The target is a protein from Alphaproteobacteria annotated as a ferredoxin. Its site is a helical surface in the C-terminal part of the chain, where nonpolar side chains lie among glutamates, lysines and arginine.

Target sequence: MSIKEMISEHPQVGADYNEQLAETVKHAMYCAAICNSCVDACNAESGDMSECIRKCSDCSDICQAVSTVAARRTHGNTVVIKSLLEACIIACKVCAEECAKHDNAHCRRCEKMCRECMEDCVKALEGMVEKANA

Starting minibinder, 92 residues: NNKPYDDNMTFPEMFIALAEHILKRAAGDDQAVIDVLGEGEGYKDAPDEEKLKNFLSRLLRIRKMLETGEAKKNPNLYERIEIFIRITADML

In silico complex, binder last:
Amino acid sequence: MSIKEMISEHPQVGADYNEQLAETVKHAMYCAAICNSCVDACNAESGDMSECIRKCSDCSDICQAVSTVAARRTHGNTVVIKSLLEACIIACKVCAEECAKHDNAHCRRCEKMCRECMEDCVKALEGMVEKANA
Amino acid sequence: NNKPYDDNMTFPEMFIALAEHILKRAAGDDQAVIDVLGEGEGYKDAPDEEKLKNFLSRLLRIRKMLETGEAKKNPNLYERIEIFIRITADML
């Protein structure tokens, strides 16, 4: 069972459920988990990782919000979803650029995940434009 | 995977490449818009902040071209331009 299948069977959206937004729900869950694990790994390092901890914590929280809010399609309030996707891109930028300053393996994974999450958010926003103008 | 970016790009470079790819497709055969989007080639070696400022400048110019009729009427392109203006400005 996948989140795409669940949303595609939603009584208000069905086949017109925005597949890219559904993929973004899934990948934002992964990004939230990766960022949260990176925070914990940063706490285990002996060096000063305080900026990475703060920025990964913010990114994890925003990605978690994307995964929960964008999964809900009843009465389709796309304004909130669009605003959250835009905030998520910014949070991913801030987190990825901070992670890039560190050679730790967990930071490199987090940076890569944030870049992929940004791609998903951009594609999801683009797909929402097509639906609004159809 | 035919991506408009690669793993060696920075986050802003990747964002701009994705956005340009989307906008070129939305512009279709509107050469005036495509030419403005292509001006980023002159900034390929610039610092990322300068790349973002240049990209924002190009987005604002395309919006004006759509509003004045210099570019073809294209609501889908206009909406995408508006989205990328907001995101690019917030990155700066």

All structures and outcomes here are computed predictions, with no affinity measurements behind them. Each step makes one or more replacements in the binder and is compared with the parent sequence, the best design up to that point.

The first step is R86→V in binder helix 4, and the modelled interface deteriorates sharply. R86 forms a salt bridge with target E86, which a short, uncharged valine cannot make. Losing that pairing is a plausible cause, although the variant has no reliable placement on the target from which to read new contacts.

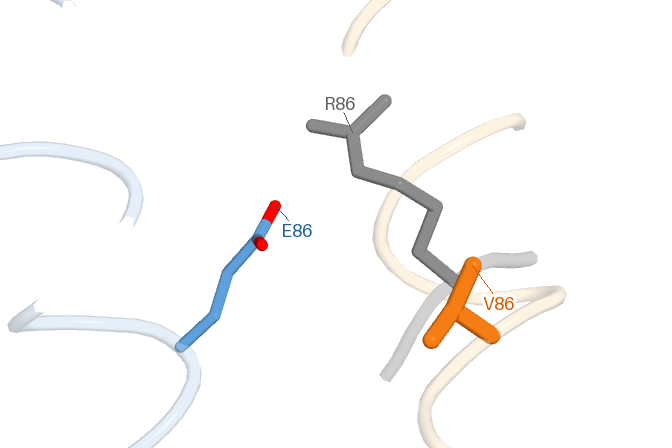
Binder R86→V beside target E86, with the old side chain in gray, the new one in orange and the target in blue. Throughout, dashed lines are the polar contacts of just the one model drawn; a bond that most other predictions lack is treated as absent in the text.

With M14→E in helix 1, the modelled interface deteriorates severely. The methionine lies against target R115 and M118, whereas the glutamate variant finds no dependable pose. Glutamate could in principle pair with the arginine, but placing a charge against the target's methionine probably costs more than such a pairing returns.

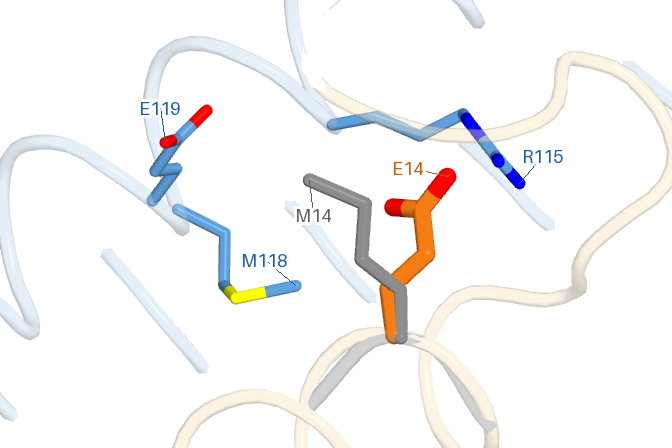
M14→E laid onto the parent's pose, with target R115, M118 and E119.

T10→Y, in the loop before helix 1, brings a large deterioration in the modelled interface. T10 only grazes target R115, yet with tyrosine the binder's position becomes uncertain. There is little contact to lose, so the ring may be hard to accommodate, or threonine may be needed to cap the start of the helix.

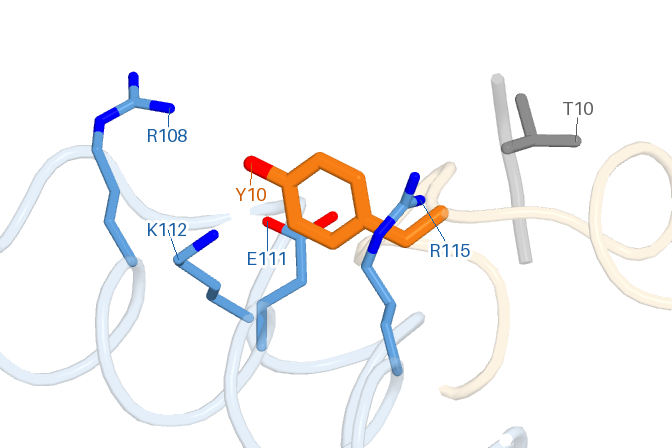
T10→Y superimposed on the parent's pose, near target R108, E111, K112 and R115.

The modelled interface deteriorates greatly on making M91→Y near the end of helix 4. M91 rests against target K93 and makes a backbone hydrogen bond to it. No trustworthy arrangement emerges for the variant, perhaps because a rigid ring cannot settle along the lysine as a flexible methionine does.

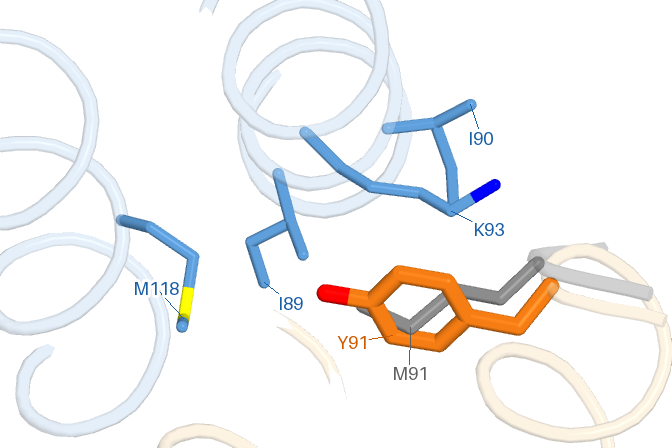
M91→Y with target I89, I90, K93 and M118.

F11→Y in helix 1 and F84→D in helix 4 are made together, and the modelled interface deteriorates markedly. In the parent sequence, F11 nestles among target C92, K93, A96, R115 and M118, while F84 covers target V122. The variant cannot be placed with confidence. Both replacements put polar groups where nonpolar rings were packing, so either could be responsible.

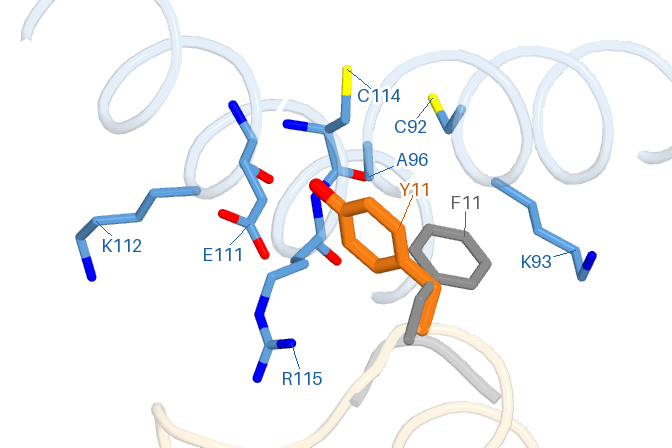
F11→Y laid onto the parent's pose, among target residues including C92, K93, A96 and R115.

After L18→R in helix 1, the modelled interface deteriorates steeply. L18 packs against target E119, which might seem a natural partner for arginine, but no convincing complex results. The leucine sits a helical turn from binder M14 and F15, and a long charged side chain probably disturbs this nonpolar cluster.

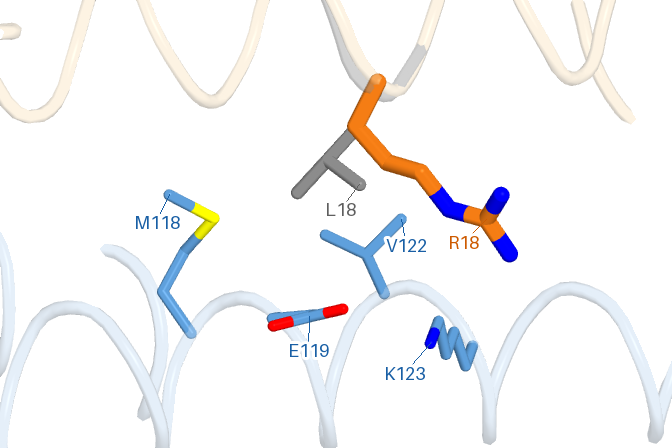
L18→R overlaid on the parent's pose, with target M118, E119, V122 and K123.

The loop replacement T10→W causes a severe deterioration of the modelled interface. Threonine's glancing contact with target R115 gives way to an unresolved binding arrangement. Tryptophan thus behaves like tyrosine, consistent with either limited room or a structural role for threonine.

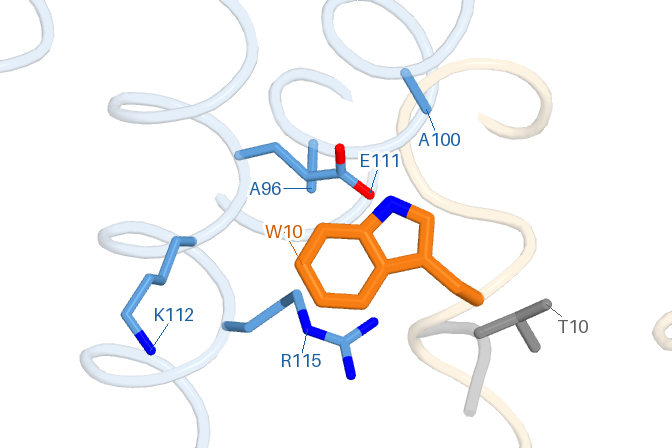
T10→W laid onto the parent's pose, with target A96, A100, E111, K112 and R115.

With D90→L in helix 4, the modelled interface improves. Both side chains lie against target I90, but leucine offers it a hydrocarbon surface in place of a carboxylate that prefers water, which is the likely benefit. Elsewhere, binder R86 gains packing against target E86, and binder N76 loses its packing against target N133. This variant becomes the parent sequence.

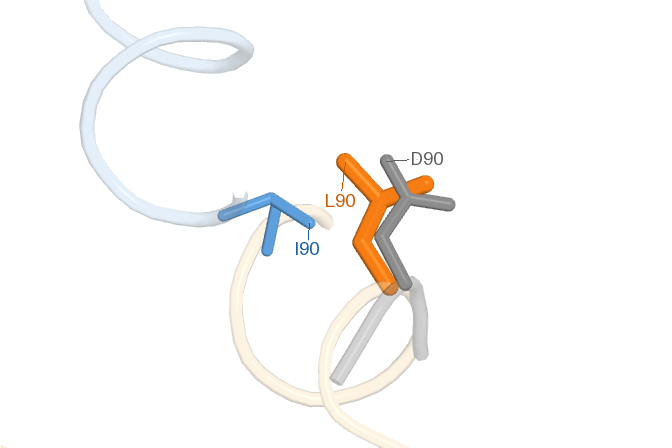
D90→L beside target I90.

N76→E, also in helix 4, leaves the modelled interface about level with that of the parent sequence. Asparagine scarcely reaches target N133, whereas glutamate meets target V129 and K131 and hydrogen-bonds to the backbone of A132. These added contacts bring no evident gain, and N76 is retained.

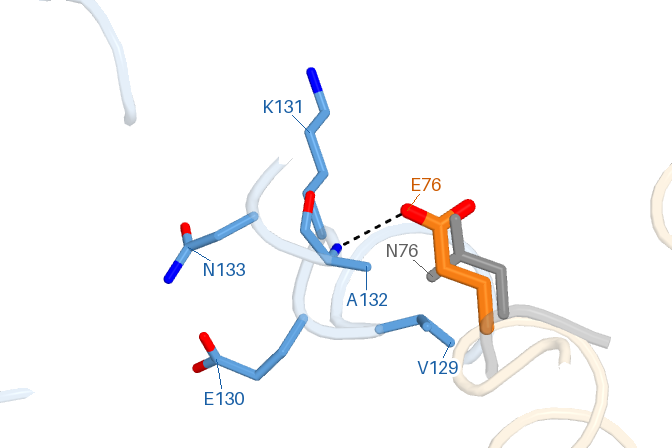
N76→E with target V129, E130, K131, A132 and N133.

The modelled interface deteriorates with M9→S in the loop before helix 1. The backbone hydrogen bond to target R115 survives, but packing is lost between binder Y5 and target E119, and between binder R86 and target E86. The methionine side chain may help support the loop in a way that serine cannot.

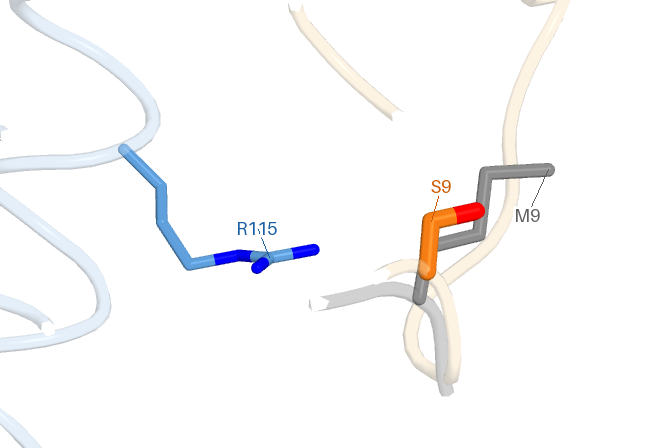
M9→S beside target R115.

When the replacement is M9→Q, the modelled interface also deteriorates. Again the backbone bond to target R115 persists, and binder R86 no longer packs against target E86. Glutamine is close to methionine in length, so the serine and glutamine results together suggest that nonpolar character matters here.

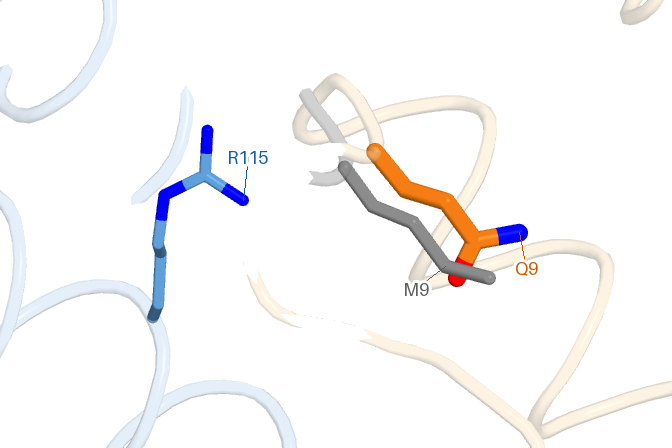
M9→Q beside target R115.

L18→A in helix 1 produces a large deterioration in the modelled interface. In the current parent sequence, L18 contacts target E119 and V122, while the alanine variant has no well-defined position on the target. Taken with the arginine result, this suggests that the position needs both bulk and hydrophobicity.

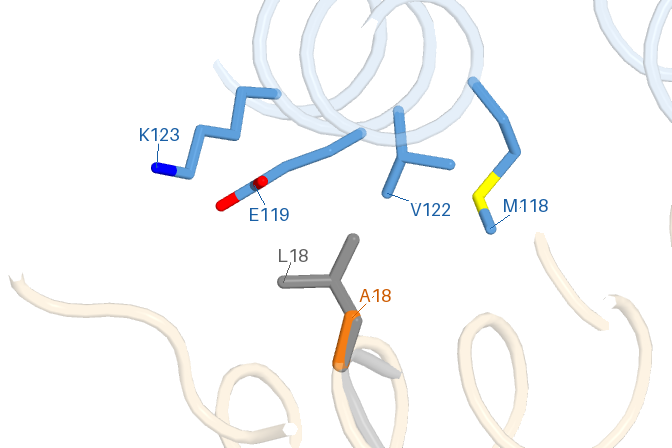
L18→A superimposed on the parent's pose, with target M118, E119, V122 and K123.

Following M14→L in the same helix, the modelled interface deteriorates. Leucine touches target R115 and M118 just as methionine does, so the contacts do not explain the difference. The setback is smaller than that seen with glutamate, which would fit a nonpolar position that also prefers a flexible, unbranched side chain.

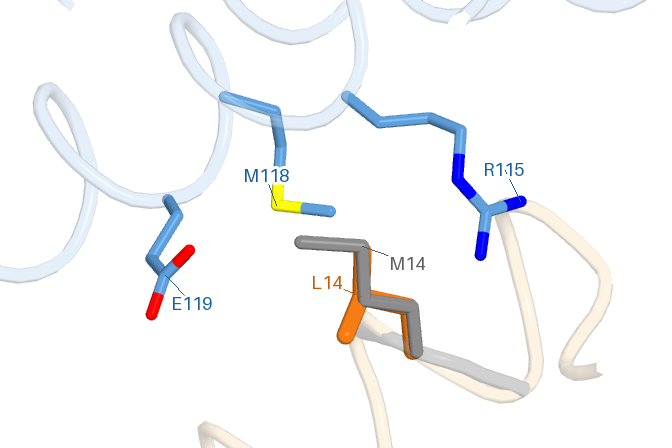
M14→L with target R115, M118 and E119.

The next step combines P75→R and L90→D in helix 4, and the modelled interface deteriorates sharply. Position 75 stays marginal, with proline brushing target N133 and arginine brushing target A132. Position 90 still meets target I90, but once more through a carboxylate. Undoing the earlier leucine gain probably contributes, although the share due to replacing the proline cannot be separated.

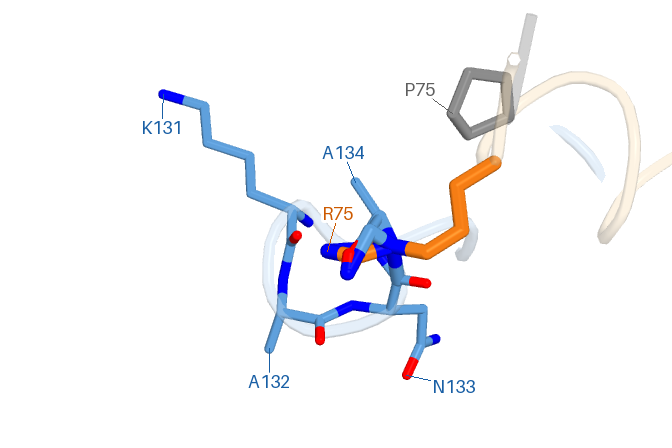
P75→R near target K131, A132, N133 and A134.

On making I83→K in helix 4, the modelled interface deteriorates. Lysine keeps isoleucine's contact with target L125 and adds a salt bridge to target E126. Binder D7 and M91 also gain backbone hydrogen bonds to target R115 and K93, respectively, and binder M14 gains packing against target E119. These additions do not account for the outcome. One possibility is that partly burying a charge beside the target's leucine outweighs them.

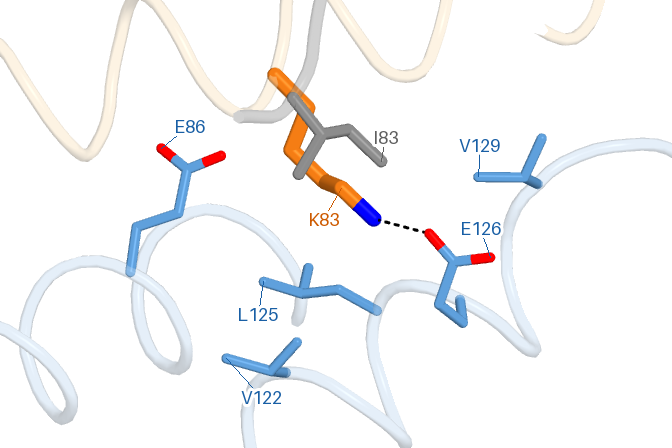
I83→K with target E86, V122, L125, E126 and V129.

D6→S in the N-terminal loop and N76→K in helix 4 are made together, and the modelled interface improves. D6 has a backbone hydrogen bond to target R115, which S6 only skims. K76 trades asparagine's faint contact with target N133 for packing against target V129 and a salt bridge to E130, while binder R86 loses its packing against target E86. The new charge pair is an attractive explanation, since glutamate at position 76 also reaches V129 without benefit, but neither replacement is tested alone. Both pass into the parent sequence.

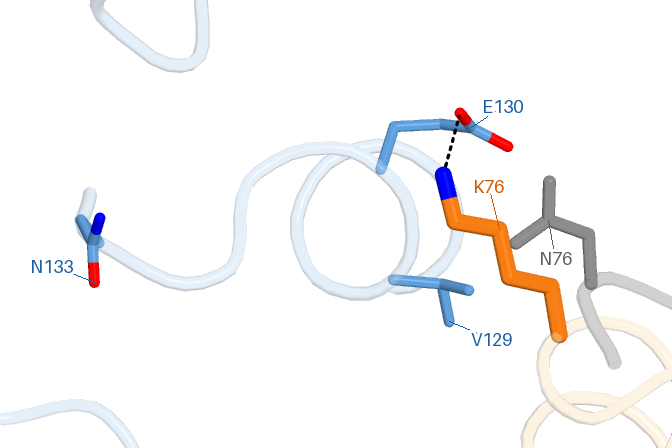
N76→K with target V129, E130 and N133.

R80→L in helix 4 improves the modelled interface. Arginine lies against target E126 and V129 and forms salt bridges with E126 and E130, and leucine keeps only the packing. Binder R25 now pairs with target E126, binder K76 packs against target E130, and binder E79 hydrogen-bonds to target N133. Leucine probably suits the target's valine, while neighbouring binder residues satisfy the glutamates. The replacement is carried forward.

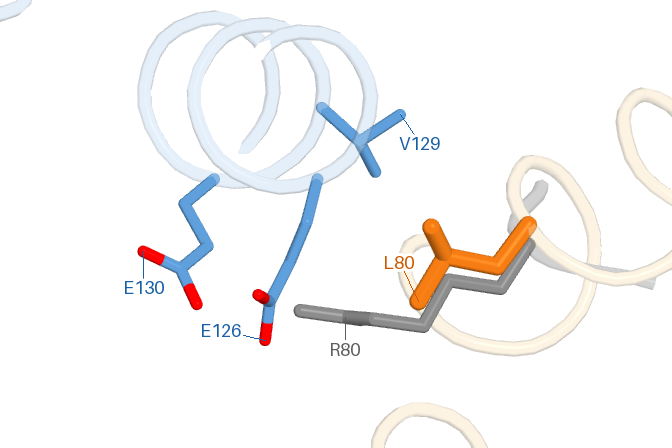
R80→L with target E126, V129 and E130.

With L90→M, the modelled interface is essentially unchanged. Methionine rests against target I90 as leucine does, suggesting that either nonpolar side chain serves where aspartate does less well. The parent sequence keeps L90.

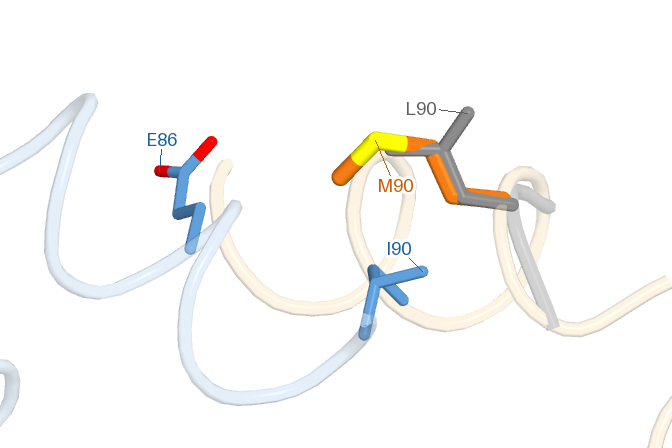
L90→M with target E86 and I90.

The best design overall carries D6→S, N76→K, R80→L and D90→L. Its modelled interface is greatly improved over the starting one and is predicted with confidence.

Final sequence: NNKPYSDNMTFPEMFIALAEHILKRAAGDDQAVIDVLGEGEGYKDAPDEEKLKNFLSRLLRIRKMLETGEAKKNPKLYELIEIFIRITALML

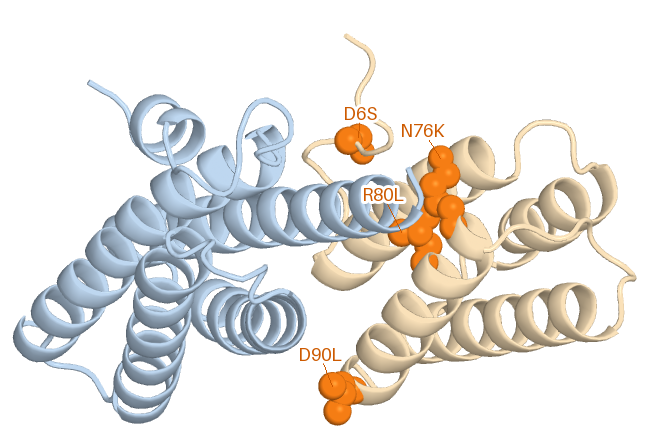
The whole final complex, with the target in pale blue, the binder in pale orange and the side chains that differ from the start as orange spheres.

For this target, the predictions favor a nonpolar core presented by binder helices 1 and 4. On helix 1, F11 sits among target C92, K93, A96, R115 and M118, while binder M14, F15 and L18 gather around target M118. Methionine is preferred at 14 and leucine at 18 among the side chains tried. On helix 4, F84 covers target V122, I87 meets target I89, and M91 lies along target K93. The gains traceable to single replacements come from leucine at 80, against target E126 and V129, and leucine at 90, against target I90, where methionine does about as well.

Around this core, the favored design places complementary charges, with binder R86, E79 and R25 paired with target E86, K82 and E126, respectively. Binder K76, which enters together with S6, lies beside target E130. The predictions disfavor glutamate at binder position 14, arginine or alanine at 18, lysine at 83, valine at 86 and aspartate at 90. They also disfavor aromatic rings at 10 and 91, polar substitutes for M9, and making F11 and F84 more polar together. Overall, they favor preserving well-fitted nonpolar packing, even where a nearby target charge offers the chance of another salt bridge.